# Mutating a minibinder against Bacillus subtilis YtzB

The target was YtzB, an uncharacterized protein from Bacillus subtilis, and the sequence used may represent one domain of it. The site consisted of an exposed β-strand, with neighboring strands, loops and one face of a helix.

Target sequence: MKLRHLLLGAGLGICTAVVVRQYVMKPYISSEKALRIVKSAFKQRGPIDGSWIYTQPEPYNINGETVQVYKTGITRSAFGELEQYEVMVDAKTGEIVDVIDTIAS

Starting minibinder, 89 residues: NPPSPEDRRILRELGRRVYDALRRRGFNPIRKVRARLAGEYIIFEITYIDQSGRQRVMPVRVPVGASEREIERAIAEAAARNGIRMEFD

Predicted complex (target, then binder):
């Protein structure tokens, strides 16, 4: 392999390793922030009655991959109809990765 | 002195009302609430599912005569010490 191709390959390898290391080493967001993210997302459609969160992250399998999540819950009532959800939040990014309707299940 | 039959009836109703209030707020980890009298205090024995999926009981002590908000605050504080943050909105 010529020196130029070696540097390109090493550069790509370093870039990939840096991205993987940055995600793996990223500190978890607080459970307080995770719950705020969920409440903010759900309040866009109206007030909520209550919310809860397990304060420690847990492993969660999504599409064959395991990520660390906060498990949360949200409840609201709209004109006599109760809505309850379990909401999984990626513990590193704060992205909502799953929403489970716990009344319809 | 053991509680009177009337006191036991009141404690059962109080436990049921606290349980119903928590369930209406969607606090799904909560499974049961039992109230008992202990001197000048009411002890709520709250059965919940911990994060590992096991059933646990946490005691919550409030003074006799505590308001509904005081009871809810005490329960939320105890839940937080046991790994569950609950927020009333």

None of these binders was made or tested, so all structures and binding effects are predictions.

In the starting model, the binder's C-terminal strand and flanking residues formed backbone hydrogen bonds with target Asp49, Ser51, Ile53 and Thr55. Binder loops covered target Trp52 and Tyr54. Each variant was built from, and compared with, the current lead, meaning the best design up to that point.

## N28Y, M86N and D89T

Combining the loop mutations N28Y and D89T with M86N in the C-terminal strand was predicted to be severely damaging, and the variant was dropped. No reliable binding pose emerged. Binder Asn28 and Met86 had only grazed the target, whereas Asp89 had formed a salt bridge with target Lys39 and rested against Ile48. Losing that charge may have hurt, as may placing asparagine, a poor strand former, in the pairing strand.

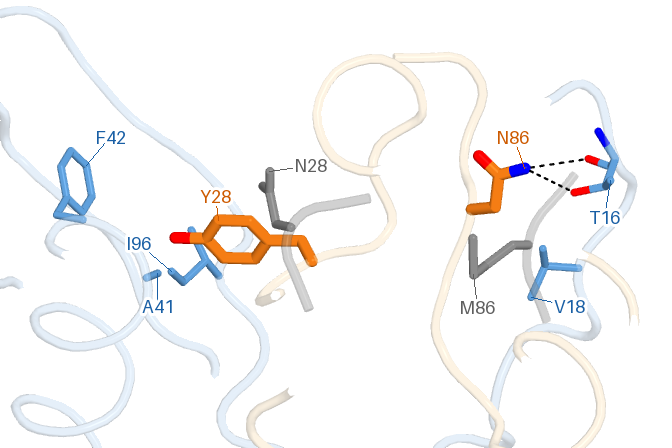
N28Y and M86N, with the old binder overlaid on the new pose, showing old side chains in gray, new ones in orange and target Thr16, Val18, Ala41, Phe42 and Ile96 in blue. Throughout, dashed lines are the polar contacts of just the one model drawn; a bond that most other predictions lack is treated as absent in the text.

## R85I and M86I

The adjacent strand mutations R85I and M86I were predicted to destabilize the complex, so the starting design remained the current lead. Binder Ile85 kept arginine's contacts with target Ile53 and added Glu32 and Thr55, while position 86 stayed marginal. Elsewhere, binder Phe27 lost its packing against target Gly50 and Ser51, and binder Asp89 against Ile48. These losses may have outweighed the gains.

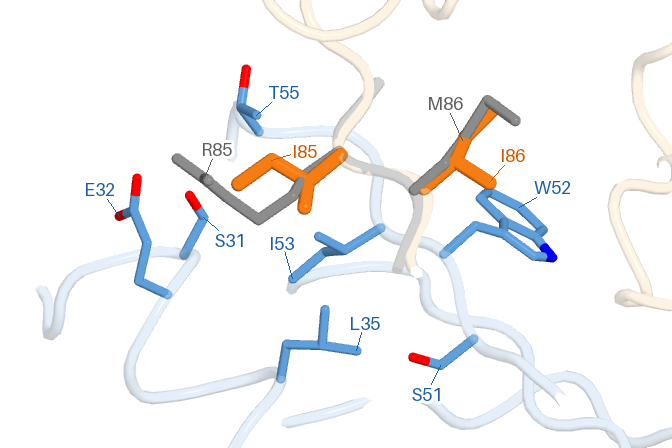
R85I and M86I beside target Glu32, Ser51, Trp52, Ile53 and Thr55.

## R85I

On its own, R85I was predicted to be advantageous, and it was carried forward. The backbone hydrogen bond to target Ile53 persisted, and packing spread from Ile53 to Glu32 and Thr55. Isoleucine is β-branched and favors extended backbones, so it plausibly supported strand pairing while covering a hydrophobic neighbor. The comparison implicated M86I in the preceding setback, at least in that background.

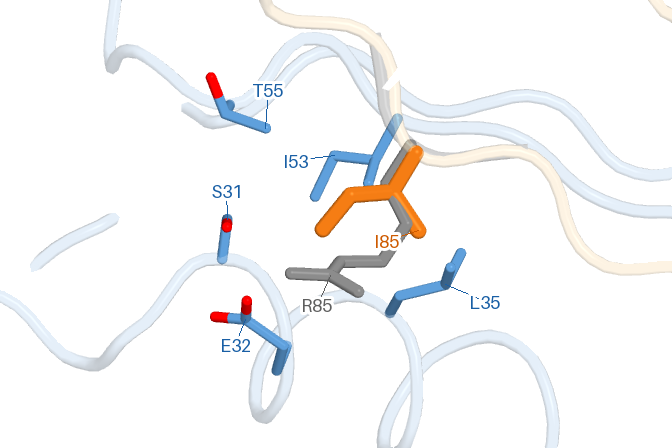
R85I among target Ser31, Glu32, Leu35, Ile53 and Thr55.

## P29G, Q51P and I85R

The loop mutations P29G and Q51P, together with the reversion I85R, were predicted to destabilize the complex greatly and were discarded. The binder could not be placed reliably. Its Pro29 had lain against target Trp52 and Tyr54, and its Gln51 had hydrogen-bonded to Gln56 and Glu58. Glycine offers little packing surface and proline lacks glutamine's amide, which probably compounded the loss of Ile85.

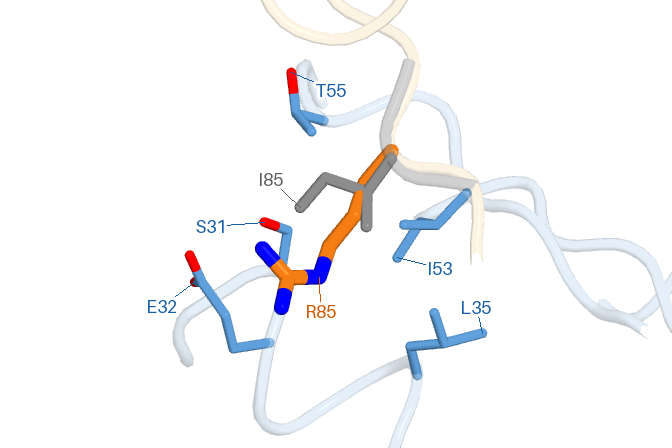
I85R near target Glu32, Leu35, Ile53 and Thr55.

## R25Y

In the binder's first helix, R25Y was predicted to be tolerated, without a gain that warranted keeping it. The arginine side chain had only skimmed the target. Tyrosine settled against target Asp49, but binder Phe27 lost contact with Gly50 and binder Ile85 with Glu32, suggesting an even trade.

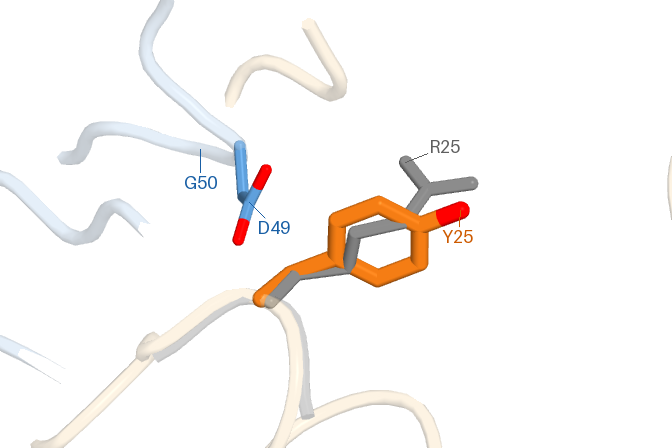
R25Y next to target Asp49 and Gly50.

## N28P and G83N

Two loop mutations, N28P and G83N, were predicted to be neutral together, leaving the current lead unchanged. Binder Pro28 touched target Tyr54 as well as Trp52, and Asn83 reached Gln56 while retaining the backbone bonds to Thr55. However, binder Phe27 lost its packing against target Gly50, Ser51 and Trp52, perhaps cancelling those additions.

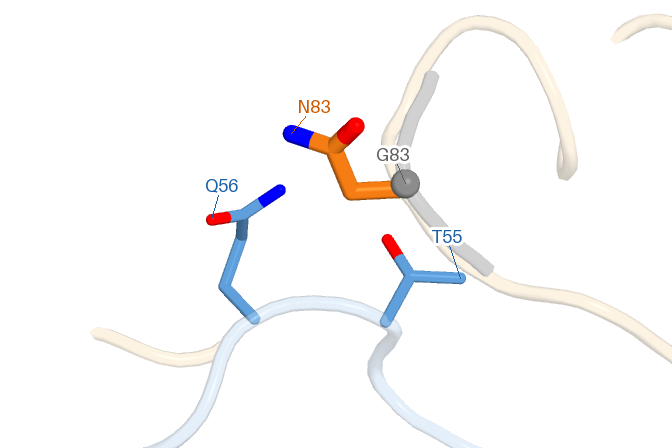
G83N alongside target Thr55 and Gln56.

## Q51Y

The loop mutation Q51Y was predicted to make little difference and was not retained. Like glutamine, tyrosine lay against target Tyr54 and Gln56 and hydrogen-bonded to the latter, although the bond to Glu58 disappeared. Either side chain apparently supplied a suitable mix of surface and polarity.

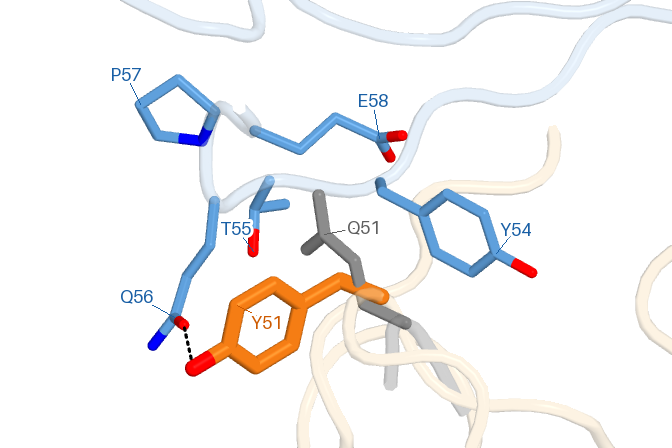
Q51Y with target Tyr54, Gln56 and Glu58.

## E87Q

Removing a charge from the C-terminal strand with E87Q was predicted to be tolerated, and the current lead stood. The salt bridge to target Lys39 became a hydrogen bond, while packing against Leu35 and backbone pairing with Ser51 survived. A neutral polar group of similar reach seemed sufficient.

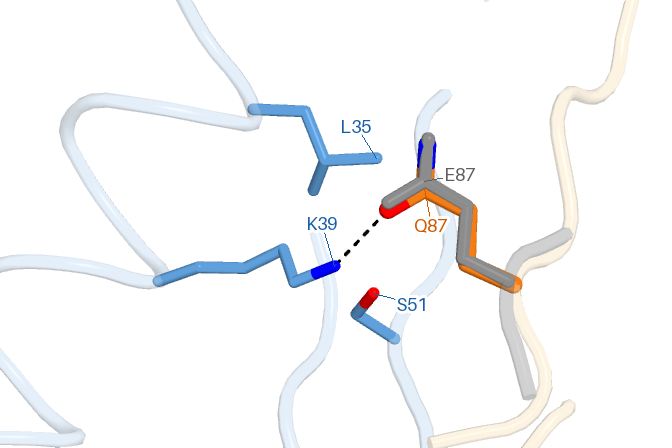
E87Q beside target Leu35, Lys39 and Ser51.

## P29M, Y48F and M86I

P29M in a loop, Y48F in the second strand and M86I in the C-terminal strand were jointly predicted to stabilize the complex. This variant became the current lead. Binder Met29 kept proline's contact with target Trp52 but not Tyr54, and Ile86 now also packed against Trp52. Binder position 48 made no persistent target contact before or after.

Better hydrophobic enclosure of the tryptophan was a plausible explanation, though no single mutation could be credited. Because M86I had been unfavorable earlier, its effect appeared to depend on its surroundings.

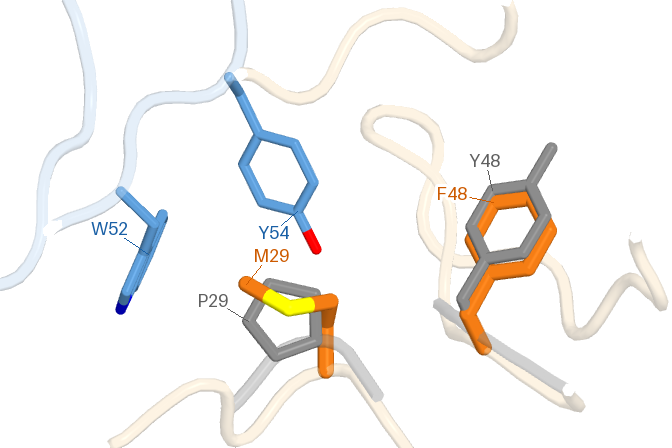
P29M and Y48F with target Trp52 and Tyr54.

## P2N and A80R

Pairing P2N near the N-terminus with A80R in the second helix was predicted to be slightly advantageous, and both were kept. Neither original residue had engaged the target steadily, nor did Asn2. The long, positive Arg80 side chain reached target Glu32 and formed a salt bridge. That may explain the small gain, although the mutations were not separated.

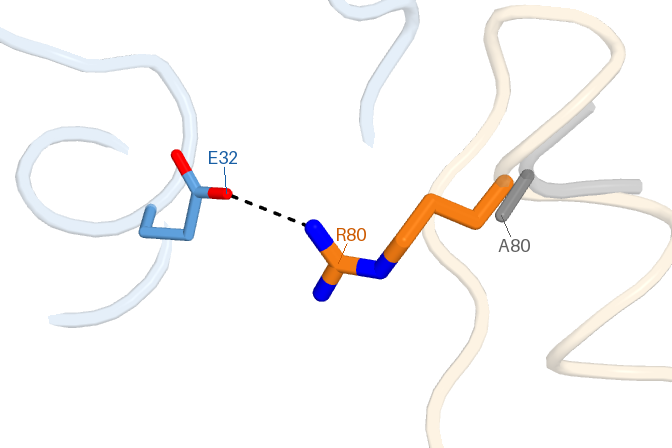
A80R and target Glu32.

## F27L, I84V and E87S

Shrinking three side chains through F27L, I84V and E87S was predicted to be damaging, and the variant was set aside. In the loop, binder Leu27 retained target Trp52 but lost Gly50. In the strand, Val84 still met target Tyr54, while Ser87 replaced the Lys39 salt bridge with a hydrogen bond and no longer reached Leu35. Since E87Q had been tolerated, reduced packing seemed a likelier cause than lost charge.

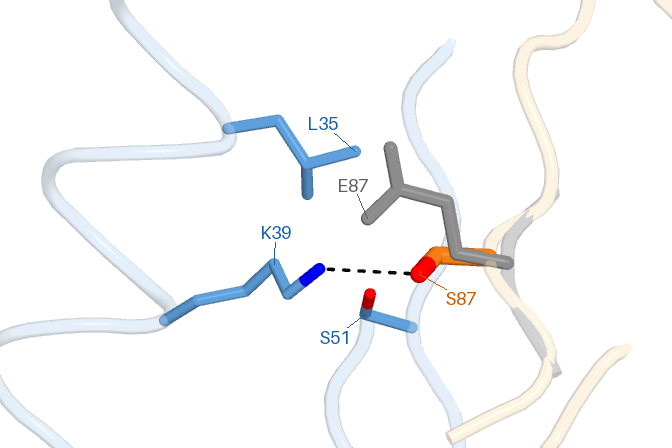
E87S near target Leu35, Lys39 and Ser51.

## R23Y and R80H

The helix mutations R23Y and R80H were predicted to be neutral overall and were not adopted. Binder position 23 only brushed target Gln84 with either side chain. His80 gave up the salt bridge and scarcely reached target Glu32 or Thr55, suggesting that this charge pair contributed modestly at most.

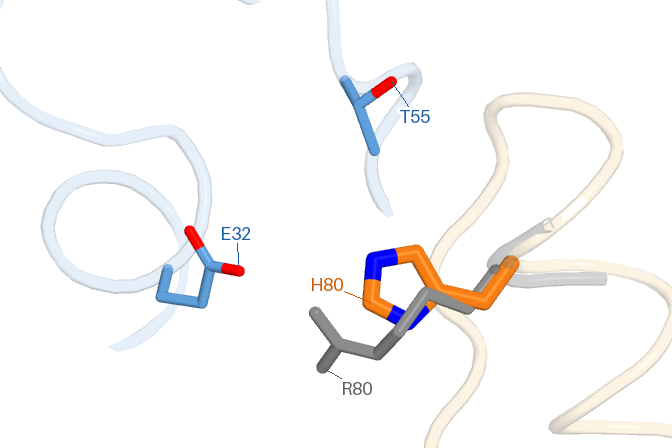
R80H with target Glu32 and Thr55.

## F27Y, Q51P and I85L

The variant carrying F27Y, Q51P and I85L was predicted to be strongly damaging and was rejected. Binder Tyr27 touched target Trp52 but not Gly50. Pro51 kept only target Tyr54, losing Gln56 and Glu58. Leu85 stayed paired with target Ile53 but exchanged Glu32 and Thr55 for Leu35. Q51P had now appeared in two large setbacks, making it a suspect, though losing β-branching at position 85 could also have mattered.

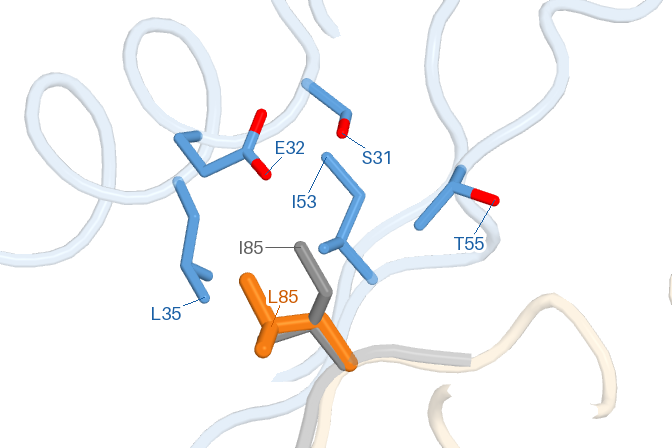
I85L among target Glu32, Leu35, Ile53 and Thr55.

## G83M and I85V

Together, G83M and I85V were predicted to be tolerated, without displacing the current lead. Binder Met83 preserved glycine's backbone bonds to target Thr55. Val85 held on to target Ile53 but lost Glu32 and Thr55, and the salt bridge from binder Arg80 disappeared. This suggested that β-branching beside Ile53 mattered more than isoleucine's extra reach, although new hydrogen bonds elsewhere may have compensated.

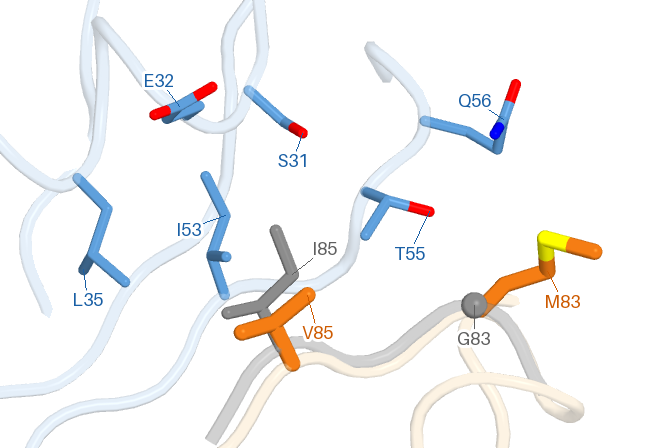
I85V and G83M beside target Glu32, Ile53, Thr55 and Gln56.

## The final design

The best design carried P2N, P29M, Y48F, A80R, R85I and M86I. Together, these were predicted to stabilize the complex greatly relative to the start, and the interface was modelled with confidence.

Final sequence: NNPSPEDRRILRELGRRVYDALRRRGFNMIRKVRARLAGEYIIFEITFIDQSGRQRVMPVRVPVGASEREIERAIAEAARRNGIIIEFD

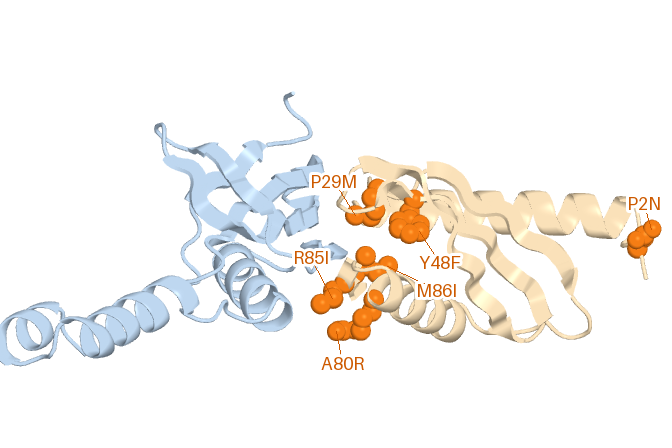
The whole final complex, with the target in pale blue, the binder in pale orange and side chains that differ from the start as orange spheres.

## What YtzB wants from a binder

The predictions favored backbone pairing along target Asp49 to Thr55, with a β-branched hydrophobic residue at binder position 85 against Ile53. They also favored hydrophobic cover for the target's aromatic residues: binder Phe27, Met29 and Ile86 around Trp52, and Ile84 against Tyr54.

Around this core, binder position 51 suited glutamine or tyrosine, which could both pack and hydrogen-bond. Position 87 suited glutamate or glutamine, long enough to reach target Leu35 and Lys39. Binder Asp89 also paired with Lys39, while Arg80 opposite target Glu32 seemed optional.

The predictions disfavored combinations that put proline at binder position 51, shortened several interface side chains, or replaced Asp89 while placing asparagine in the pairing strand. Ile86 appeared in an improvement only alongside Met29 and Phe48, so those three are best carried together.